# A nanobody on the strands and helix of a HicA family toxin

The surface this nanobody covers is a set of beta strands, with a helix and short loops alongside, on a type II toxin-antitoxin HicA family toxin from an Anaerolineae bacterium. It offers hydrophobic side chains, scattered polar and acidic groups, and backbone available for hydrogen bonding. Every structure and outcome here comes from computer models of the complex, not from measurement.

Target sequence: MSKRAKRLQRIRQNPRNVSLRELQAVLEDFGFVLDRSSGSHHSFVGTINGEAVLLTIPLAHPLKAVYVKQALALIDQVVDESDEEVDEEAAHDQE

Starting nanobody: QVQLQESGGGLVQPGGSLRLSCAASGLTIDKYLMSWYRQAPGKERELVATTFSRSGWIQYADSVKGRFTISRDNAKNTVSLQMNSLKPEDTAVYYCNLAMQVEVPQVNYWGQGTQVTVSS

Backbone model:
């Protein structure tokens, strides 16, 4: 399992305990860029299936799960089978 | 009511230049993703250029890199596309797009389009 597939799997398993750094790493793996001009919000910009996409997430520690799930929904549109591979041993992490 | 109005299209010879402009009303553009798309007859609409902030993120389609420049003027509430070294393959209707995040899929506003024709 690739490093980016492991990061994606971990976030999918526990979207309520995700830091900005973790989500940023996954979003960047899929071509998103953090816009540094943001204030109390973190804006990620990218292209999905030929369309320009904006995802703006309010600052929080950890991030609110609704926004993590929105990021995952965008990523789900562009993942392939190697990114979907699940490590069965990791599927029972504590929540 | 949000409205986007494109202008600046026209007929130009290969190698020529045009500057498209998109005026927004009903909201201020400073926090939104602004893009130009184009659609040639019989083809799918394609992303040409996009910008998020005045000094921030900018992306271009590979086919226009080095020839087209997107810019925005938040004070005038406009986004512009400077098109240089135009080729017949750039012939299309060009659309201005404003994207705002609400949920996935995001909310998009579209202009009516402006025709660009590159022909000798």
């Amino acid at each position: 399992m690739s490093k980016r597939a492991k990061r994606l799997q971990r976030i999918r398993q526990n979207p309520r305990n995700v830091s900005l750094r973790e989500l940023q790493a996954v979003l960047e793996d899929f071509g998103f860029v953090l816009d540094r001009s943001s204030g109390s919000h973190h804006s990620f910009v990218g292209t999905i299936n030929g369309e320009a996409v904006l995802l703006t997430i309010p600052l929080a520690h950890p991030l609110k799960a609704v926004y993590v799930k929105q990021a995952l929904a965008l990523i789900d549109q562009v993942v392939d089978e190697s990114d979907e591979e699940v490590d069965e041993e990791a599927a029972h992490d504590q929540e | 009511q949000v409205q986007l109005q494109e202008s600046g299209g026209g007929l130009v010879q290969p190698g020529g230049s045009l500057r498209l402009s998109c005026a927004a009303s009903g909201l201020t553009i400073d926090k939104y993703l602004m893009s130009w798309y184009r659609q040639a007859p019989g083809k799918e609409r394609e992303l040409v250029a996009t910008t998020f902030s005045r000094s921030g993120w900018i992306q271009y389609a590979d086919s226009v890199k080095g020839r087209f420049t997107i810019s925005r003027d938040n004070a005038k509430n406009t986004v512009s596309l400077q098109m240089n070294s135009l080729k017949p393959e750039d012939t299309a209707v060009y659309y201005c797009n404003l994207a705002m995040q609400v949920e996935v899929p995001q909310v998009n506003y579209w202009g009516q389009g402006t025709q660009v024709t590159v022909s000798s």

Residues are numbered sequentially along each chain, not by an antibody scheme. Each mutant is built on, and compared with, the parent sequence, meaning the leading design at that point. Substitutions are always in the binder.

## CDR2 and the face of the strands

The first mutant is S35K+F52L+A99G. Binder Phe52 lies across target Asp35, Ser43, Val45 and Leu54, while binder Ser35 and Ala99 only graze target Ala52 and Leu54, respectively. The mutant is far less likely to bind, by the model. It has no reliable placement on the target, so the loss cannot be traced to one substitution.

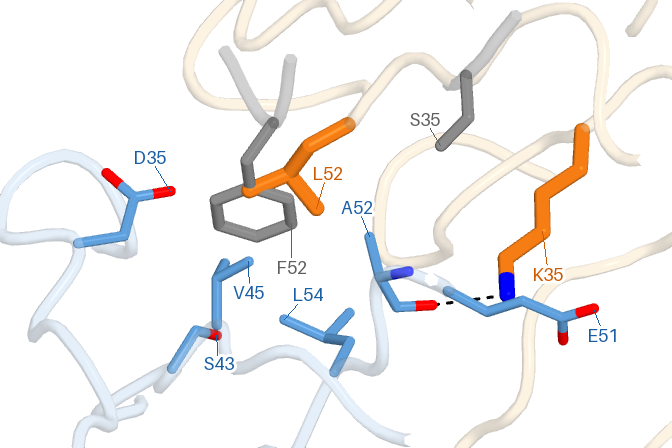
F52L and S35K near target Asp35, Ser43, Val45, Glu51, Ala52 and Leu54, with old side chains gray, new ones orange and target residues blue in all close-ups. Each close-up shows one of several predicted models, with close polar atoms joined by dashes; some don't hold up in repeat predictions, and the text doesn't count them.

F52L+S53Y pairs the same leucine with a change at binder Ser53, which brushes target Asp35 and Ser37. It scores below the parent sequence. Leu52 keeps target Asp35 and Leu54 but misses Ser43 and Val45, and Tyr53 finds no lasting partner. Leucine may cover this patch less fully than a flat ring.

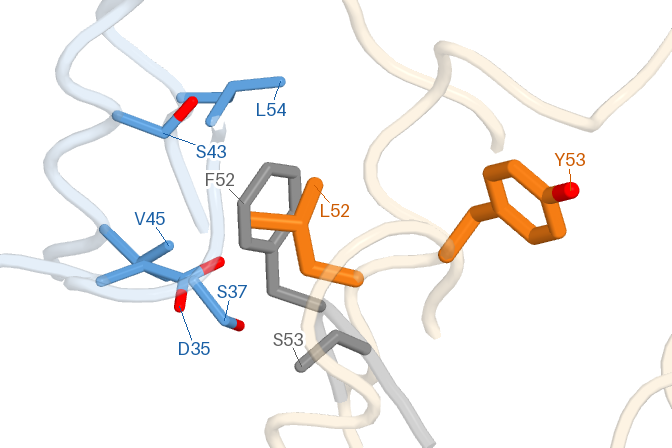
F52L and S53Y beside target Asp35, Ser37, Ser43, Val45 and Leu54.

F52W+Q106Y enlarges that ring and replaces CDR3 Gln106, which hydrogen bonds to the backbone of target Ala52 and Leu54. The result is a predicted loss. Trp52 gains a hydrogen bond to target Asp35 but leaves Ser43, and Tyr106 makes no stable contact. Glutamine's amide can both donate and accept hydrogen bonds along a strand, and losing it plausibly contributes.

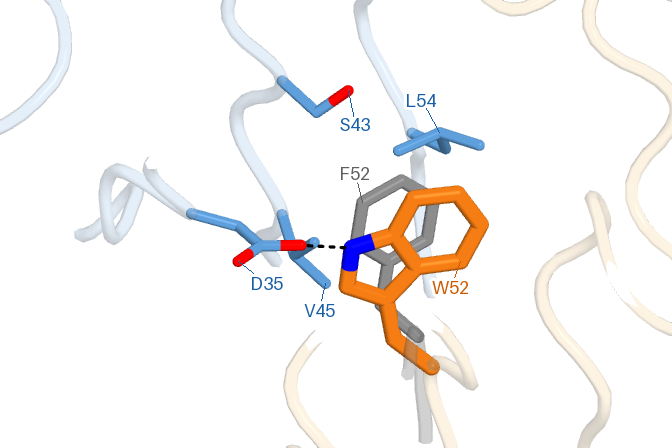
F52W with target Asp35, Ser43, Val45 and Leu54.

In F52V+Q101W, the ring change accompanies one at binder Gln101, which rests against target Leu55 and hydrogen bonds to Gln70 and the Thr56 backbone. This mutant scores far below the parent sequence, and the model cannot place it with confidence. Either the reduced coverage of valine or the bulk of tryptophan could be responsible.

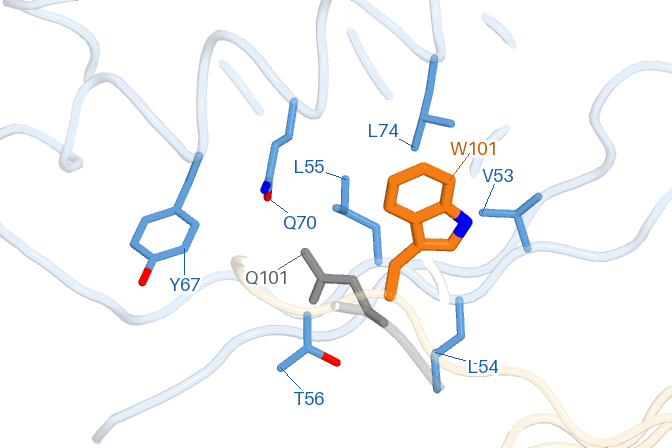
Q101W near target Val53 through Thr56, Tyr67, Gln70 and Leu74.

## The strand from Glu51 to Thr56

L33Y changes only CDR1 Leu33, which nestles against target Ala52, Val53 and Leu54. The predicted loss is large. No dependable complex emerges, but this small hydrophobic site probably has trouble accommodating a rigid, larger ring.

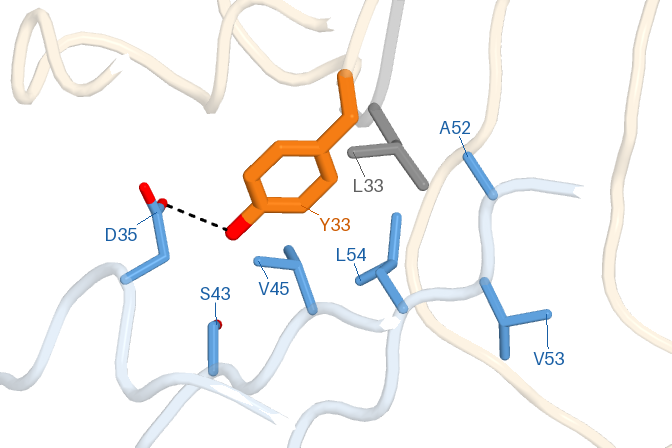
L33Y among target Asp35, Ser43, Val45, Ala52, Val53 and Leu54.

Q101R+Q106T replaces both glutamines that bond to this strand's backbone. By the model, the mutant is less likely to bind, and its position on the target is uncertain. Arginine's side chain cannot accept hydrogen bonds and threonine is shorter, so neither is likely to reproduce the amide's grip. The starting nanobody remains the parent sequence.

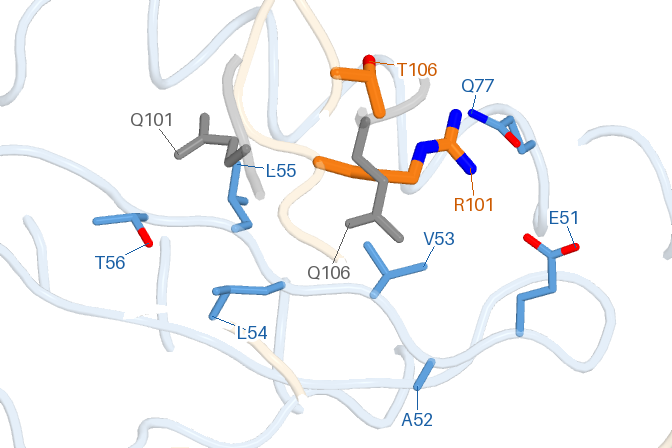
Q101R and Q106T near target Glu51 through Thr56 and Gln77.

## CDR1 and the helix side of the site

K31F+V104F introduces a ring in CDR1 and another in CDR3. Binder Lys31 hardly reaches target Leu54, while Val104 meets target Gln70, Ala73 and Leu74. The mutant scores far above the parent sequence and takes its place. Phe31 now lies against target Thr56, and Phe104 adds target Leu55 to the valine's partners. Both rings probably bury more surface, though their separate shares are unknown.

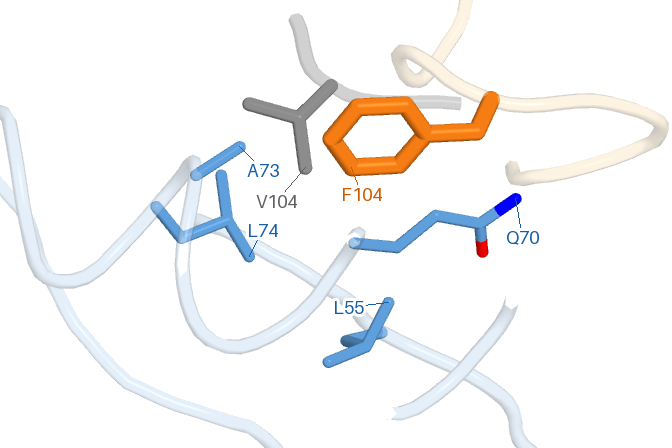
V104F with target Leu55, Gln70, Ala73 and Leu74, the old binder overlaid on the new pose.

I29S alters a CDR1 isoleucine that has no persistent contact with the target. The model predicts a gain, and the substitution is carried forward. Ser29 also stays clear of the target, but nearby Phe31 now reaches target Ser38. The effect is presumably indirect, perhaps letting the loop settle differently.

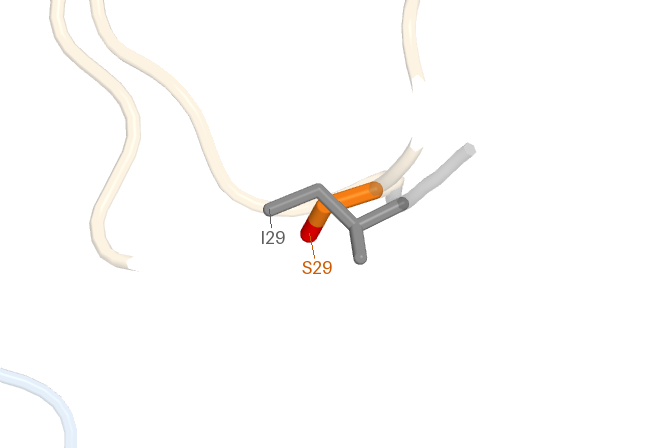
I29S, with no target residue close enough to be drawn.

Q101T+F104Y shortens binder Gln101, still against target Leu55 and bonded to the Thr56 backbone, and adds a hydroxyl to Phe104, which contacts target Leu55, Gln70, Ala73 and Leu74. It scores below the parent sequence. Thr101 only skims target Leu54 and Thr56, while Tyr104 sits against Val66, Tyr67 and Gln70 on the helix. The missing backbone bond is a plausible cost.

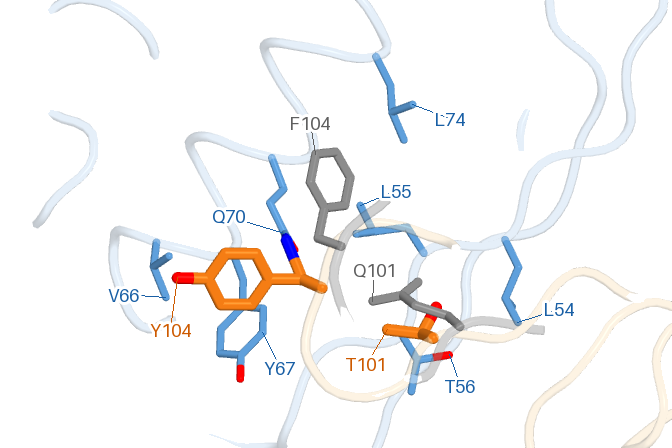
Q101T and F104Y near target Leu54 through Thr56, Val66, Tyr67, Gln70 and Leu74.

F52H+W57Y+F104L changes binder Phe52 on the strands, Phe104 by the helix, and Trp57, which covers target Val33, Val45 and Gly46. This is a predicted loss. His52 hydrogen bonds to target Ser43 but gives up the ring's packing, Tyr57 no longer reaches Gly46, and Leu104 moves to Val66, Tyr67 and Gln70. Reduced hydrophobic coverage may outweigh the new polar bond.

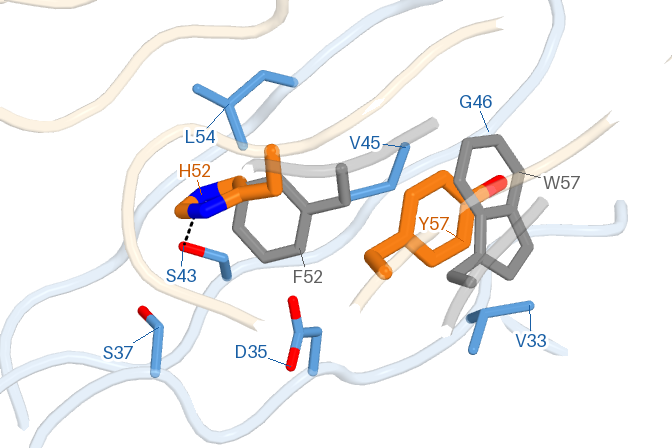
F52H and W57Y with target Val33, Asp35, Ser37, Ser43, Val45, Gly46 and Leu54.

## Around target Ala52 and Leu54

Y32F+S35R modifies binder Tyr32 and Ser35, in only light contact with target Leu54 and Ala52, respectively. The mutant is much less likely to bind, by the model. Phe32 behaves like the tyrosine, and Arg35 forms a salt bridge with target Glu51 and a hydrogen bond to the Ala52 backbone. However, binder Tyr37 loses its own bond to that backbone, and Trp57 leaves target Val33 and Gly46. The long arginine may gain its contacts by displacing existing ones.

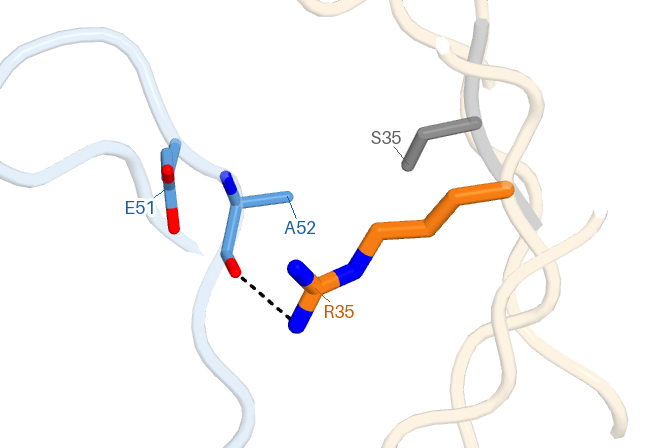
S35R beside target Glu51 and Ala52.

M100T replaces a CDR3 methionine with no regular target partner. The mutant scores about level with the parent sequence and is not kept. Thr100 makes no lasting contact either, consistent with a position that contributes little directly.

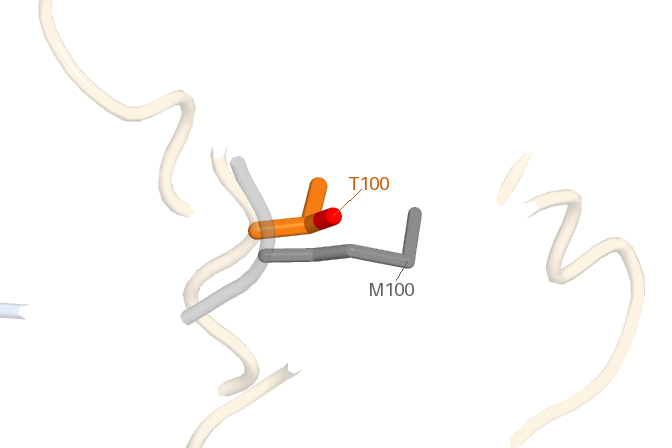
M100T, with no target residue near enough to show.

F52P+F104V removes the binder's ring over target Val45 and Leu54, along with the ring against Leu55 and Gln70. A large predicted loss follows. Pro52 touches only target Asp35, Val104 meets just Tyr67 and Gln70, and binder Arg54 comes close to the like-charged target Arg36. Lost packing is a likely cause, and proline may also distort CDR2.

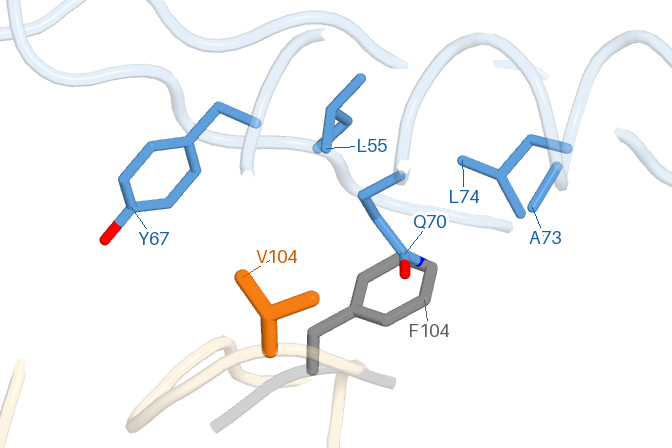
F104V with target Leu55, Tyr67, Gln70, Ala73 and Leu74.

L33F puts a ring without a hydroxyl in place of binder Leu33, which in this parent sequence contacts target Val45, Ala52, Val53 and Leu54. It scores far lower. Phe33 keeps all those partners, but binder Gln101 loses target Leu55 and its Thr56 backbone bond, and Trp57 loses Val33. The ring seems to wedge the surfaces apart, suggesting that tyrosine's hydroxyl was not the main problem earlier.

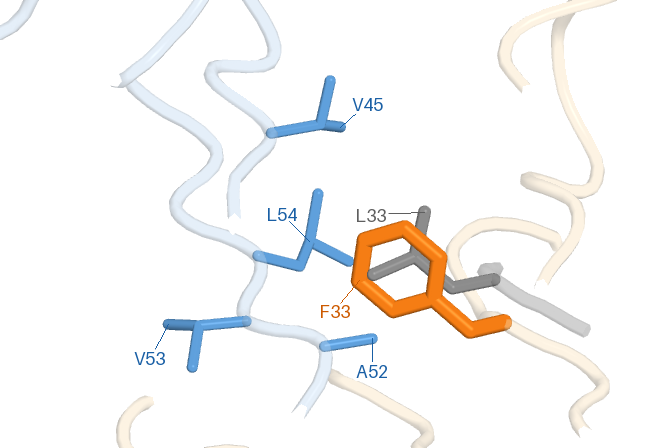
L33F against target Val45, Ala52, Val53 and Leu54.

L33Y+S35V replaces the same leucine together with binder Ser35, at the fringe of target Ala52. The model rates it far less likely to bind. Val35 does rest on Ala52, but Tyr33 retains only target Val45 and Leu54, and binder Thr50 loses its Ala52 contact. Crowding at position 33 again fits the result.

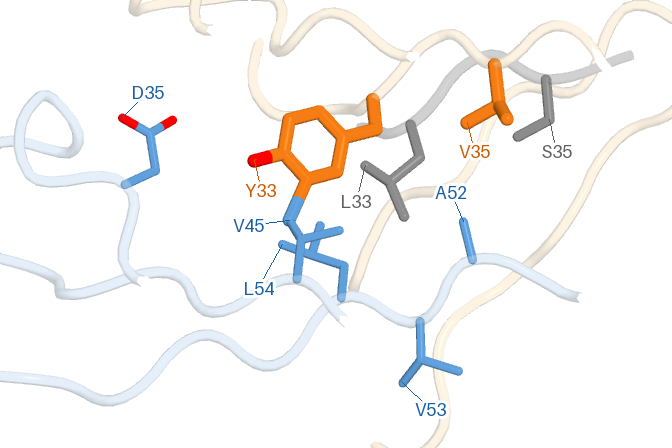
L33Y and S35V with target Asp35, Val45, Ala52, Val53 and Leu54.

## The rim of the interface and the CDR2 loop

G56D+M100T+P105I changes binder Gly56, Met100 and Pro105, none of which holds a contact with the target. The mutant scores above the parent sequence and succeeds it. Asp56 has no stable partner, while Thr100 and Ile105 just brush target Leu54 and Gln70, respectively. Elsewhere, binder Phe31 gains target His41, Arg54 gains Ser38, and the Glu103 backbone hydrogen bonds to Tyr67, although Phe104 leaves Leu55 and Leu74.

Replacing glycine and proline may reshape the loops. M100T alone was neutral, which hints at the other substitutions or the combination, without singling out either.

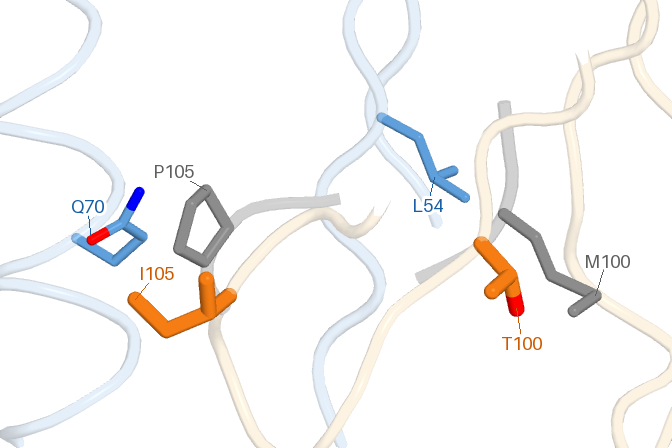
M100T and P105I near target Leu54 and Gln70.

T50P+F52L alters binder Thr50, against target Ala52, and Phe52, still spanning target Asp35, Ser43, Val45 and Leu54. The prediction is a loss. Pro50 hardly meets Ala52, and Leu52 holds only Asp35 and Val45. Binder Ser53 gains hydrogen bonds to target Asp35, but these apparently do not compensate for the thinner packing.

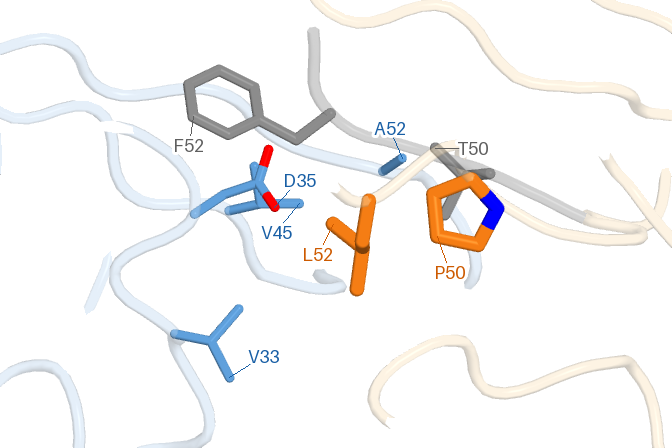
T50P and F52L with target Val33, Asp35, Val45 and Ala52, the old binder overlaid on the new pose.

F52Y+R54S+I105E adds a hydroxyl to that ring, shortens binder Arg54, which hydrogen bonds to target Ser37 and lies against Ser37 and Ser38, and puts a charge at Ile105, close to target Gln70. It scores below the parent sequence. Tyr52 keeps the ring's contacts and adds a hydrogen bond to target Ser43, but Ser54 holds Ser37 only through its own backbone. Glu105 still skims Gln70, while binder Glu103 loses its Tyr67 bond and Phe104 loses Gln70. The cost may therefore lie outside position 52.

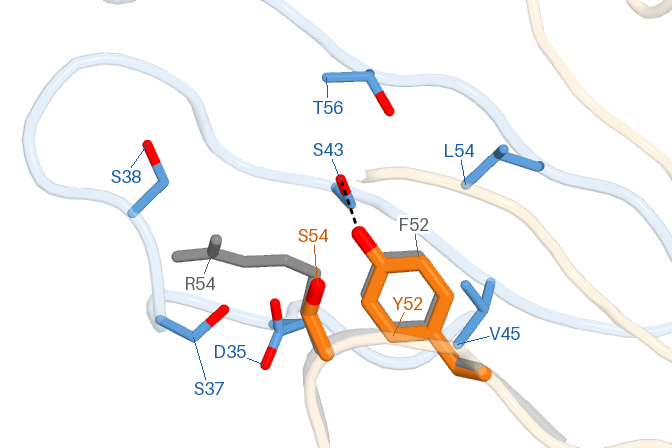
F52Y and R54S with target Asp35, Ser37, Ser38, Ser43, Val45, Leu54 and Thr56.

## The complete interface

The best design overall carries I29S+K31F+G56D+M100T+V104F+P105I. It is far more likely to bind than the starting nanobody, by the model, and its interface is predicted with confidence.

Final nanobody: QVQLQESGGGLVQPGGSLRLSCAASGLTSDFYLMSWYRQAPGKERELVATTFSRSDWIQYADSVKGRFTISRDNAKNTVSLQMNSLKPEDTAVYYCNLATQVEFIQVNYWGQGTQVTVSS

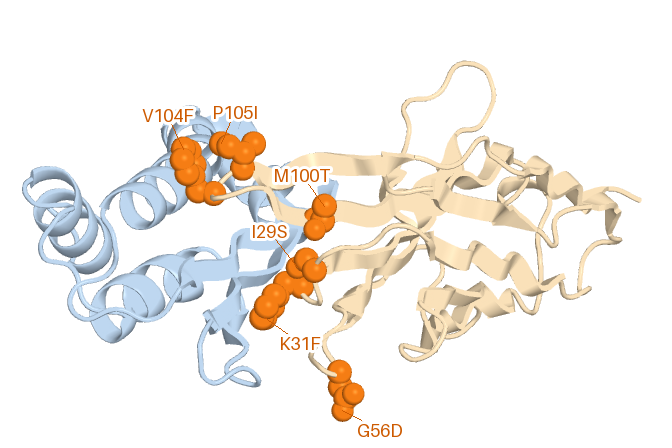
The whole final complex, with the target pale blue, the binder pale orange and side chains that differ from the start as orange spheres.

The predictions favor a compact hydrophobic side chain, leucine, at binder position 33, against target Val45 and Ala52 through Leu54. Broad aromatics suit the neighboring surface: Phe52 over target Asp35, Ser43, Val45 and Leu54, and Trp57 over Val33, Val45 and Gly46. Every mutant that replaces Phe52 scores lower, though each also carries other substitutions.

The target's strand backbone appears to want hydrogen-bonding side chains, supplied by binder Gln101, Gln106 and Tyr37. At the edges, the model favors the pair of Phe31, against target Ser38, His41 and Thr56, and Phe104, against the helix. Binder Arg54 holds the loop at target Ser37, and Arg45 pairs with target Glu51. Positions with little direct contact, such as binder 29, are also worth varying.

The predictions argue most clearly against rings at position 33. With less certainty, they disfavor long basic side chains at 35, smaller ones at 52, and replacing either glutamine. A new salt bridge or hydrogen bond does not ensure a predicted gain when established contacts are lost alongside it.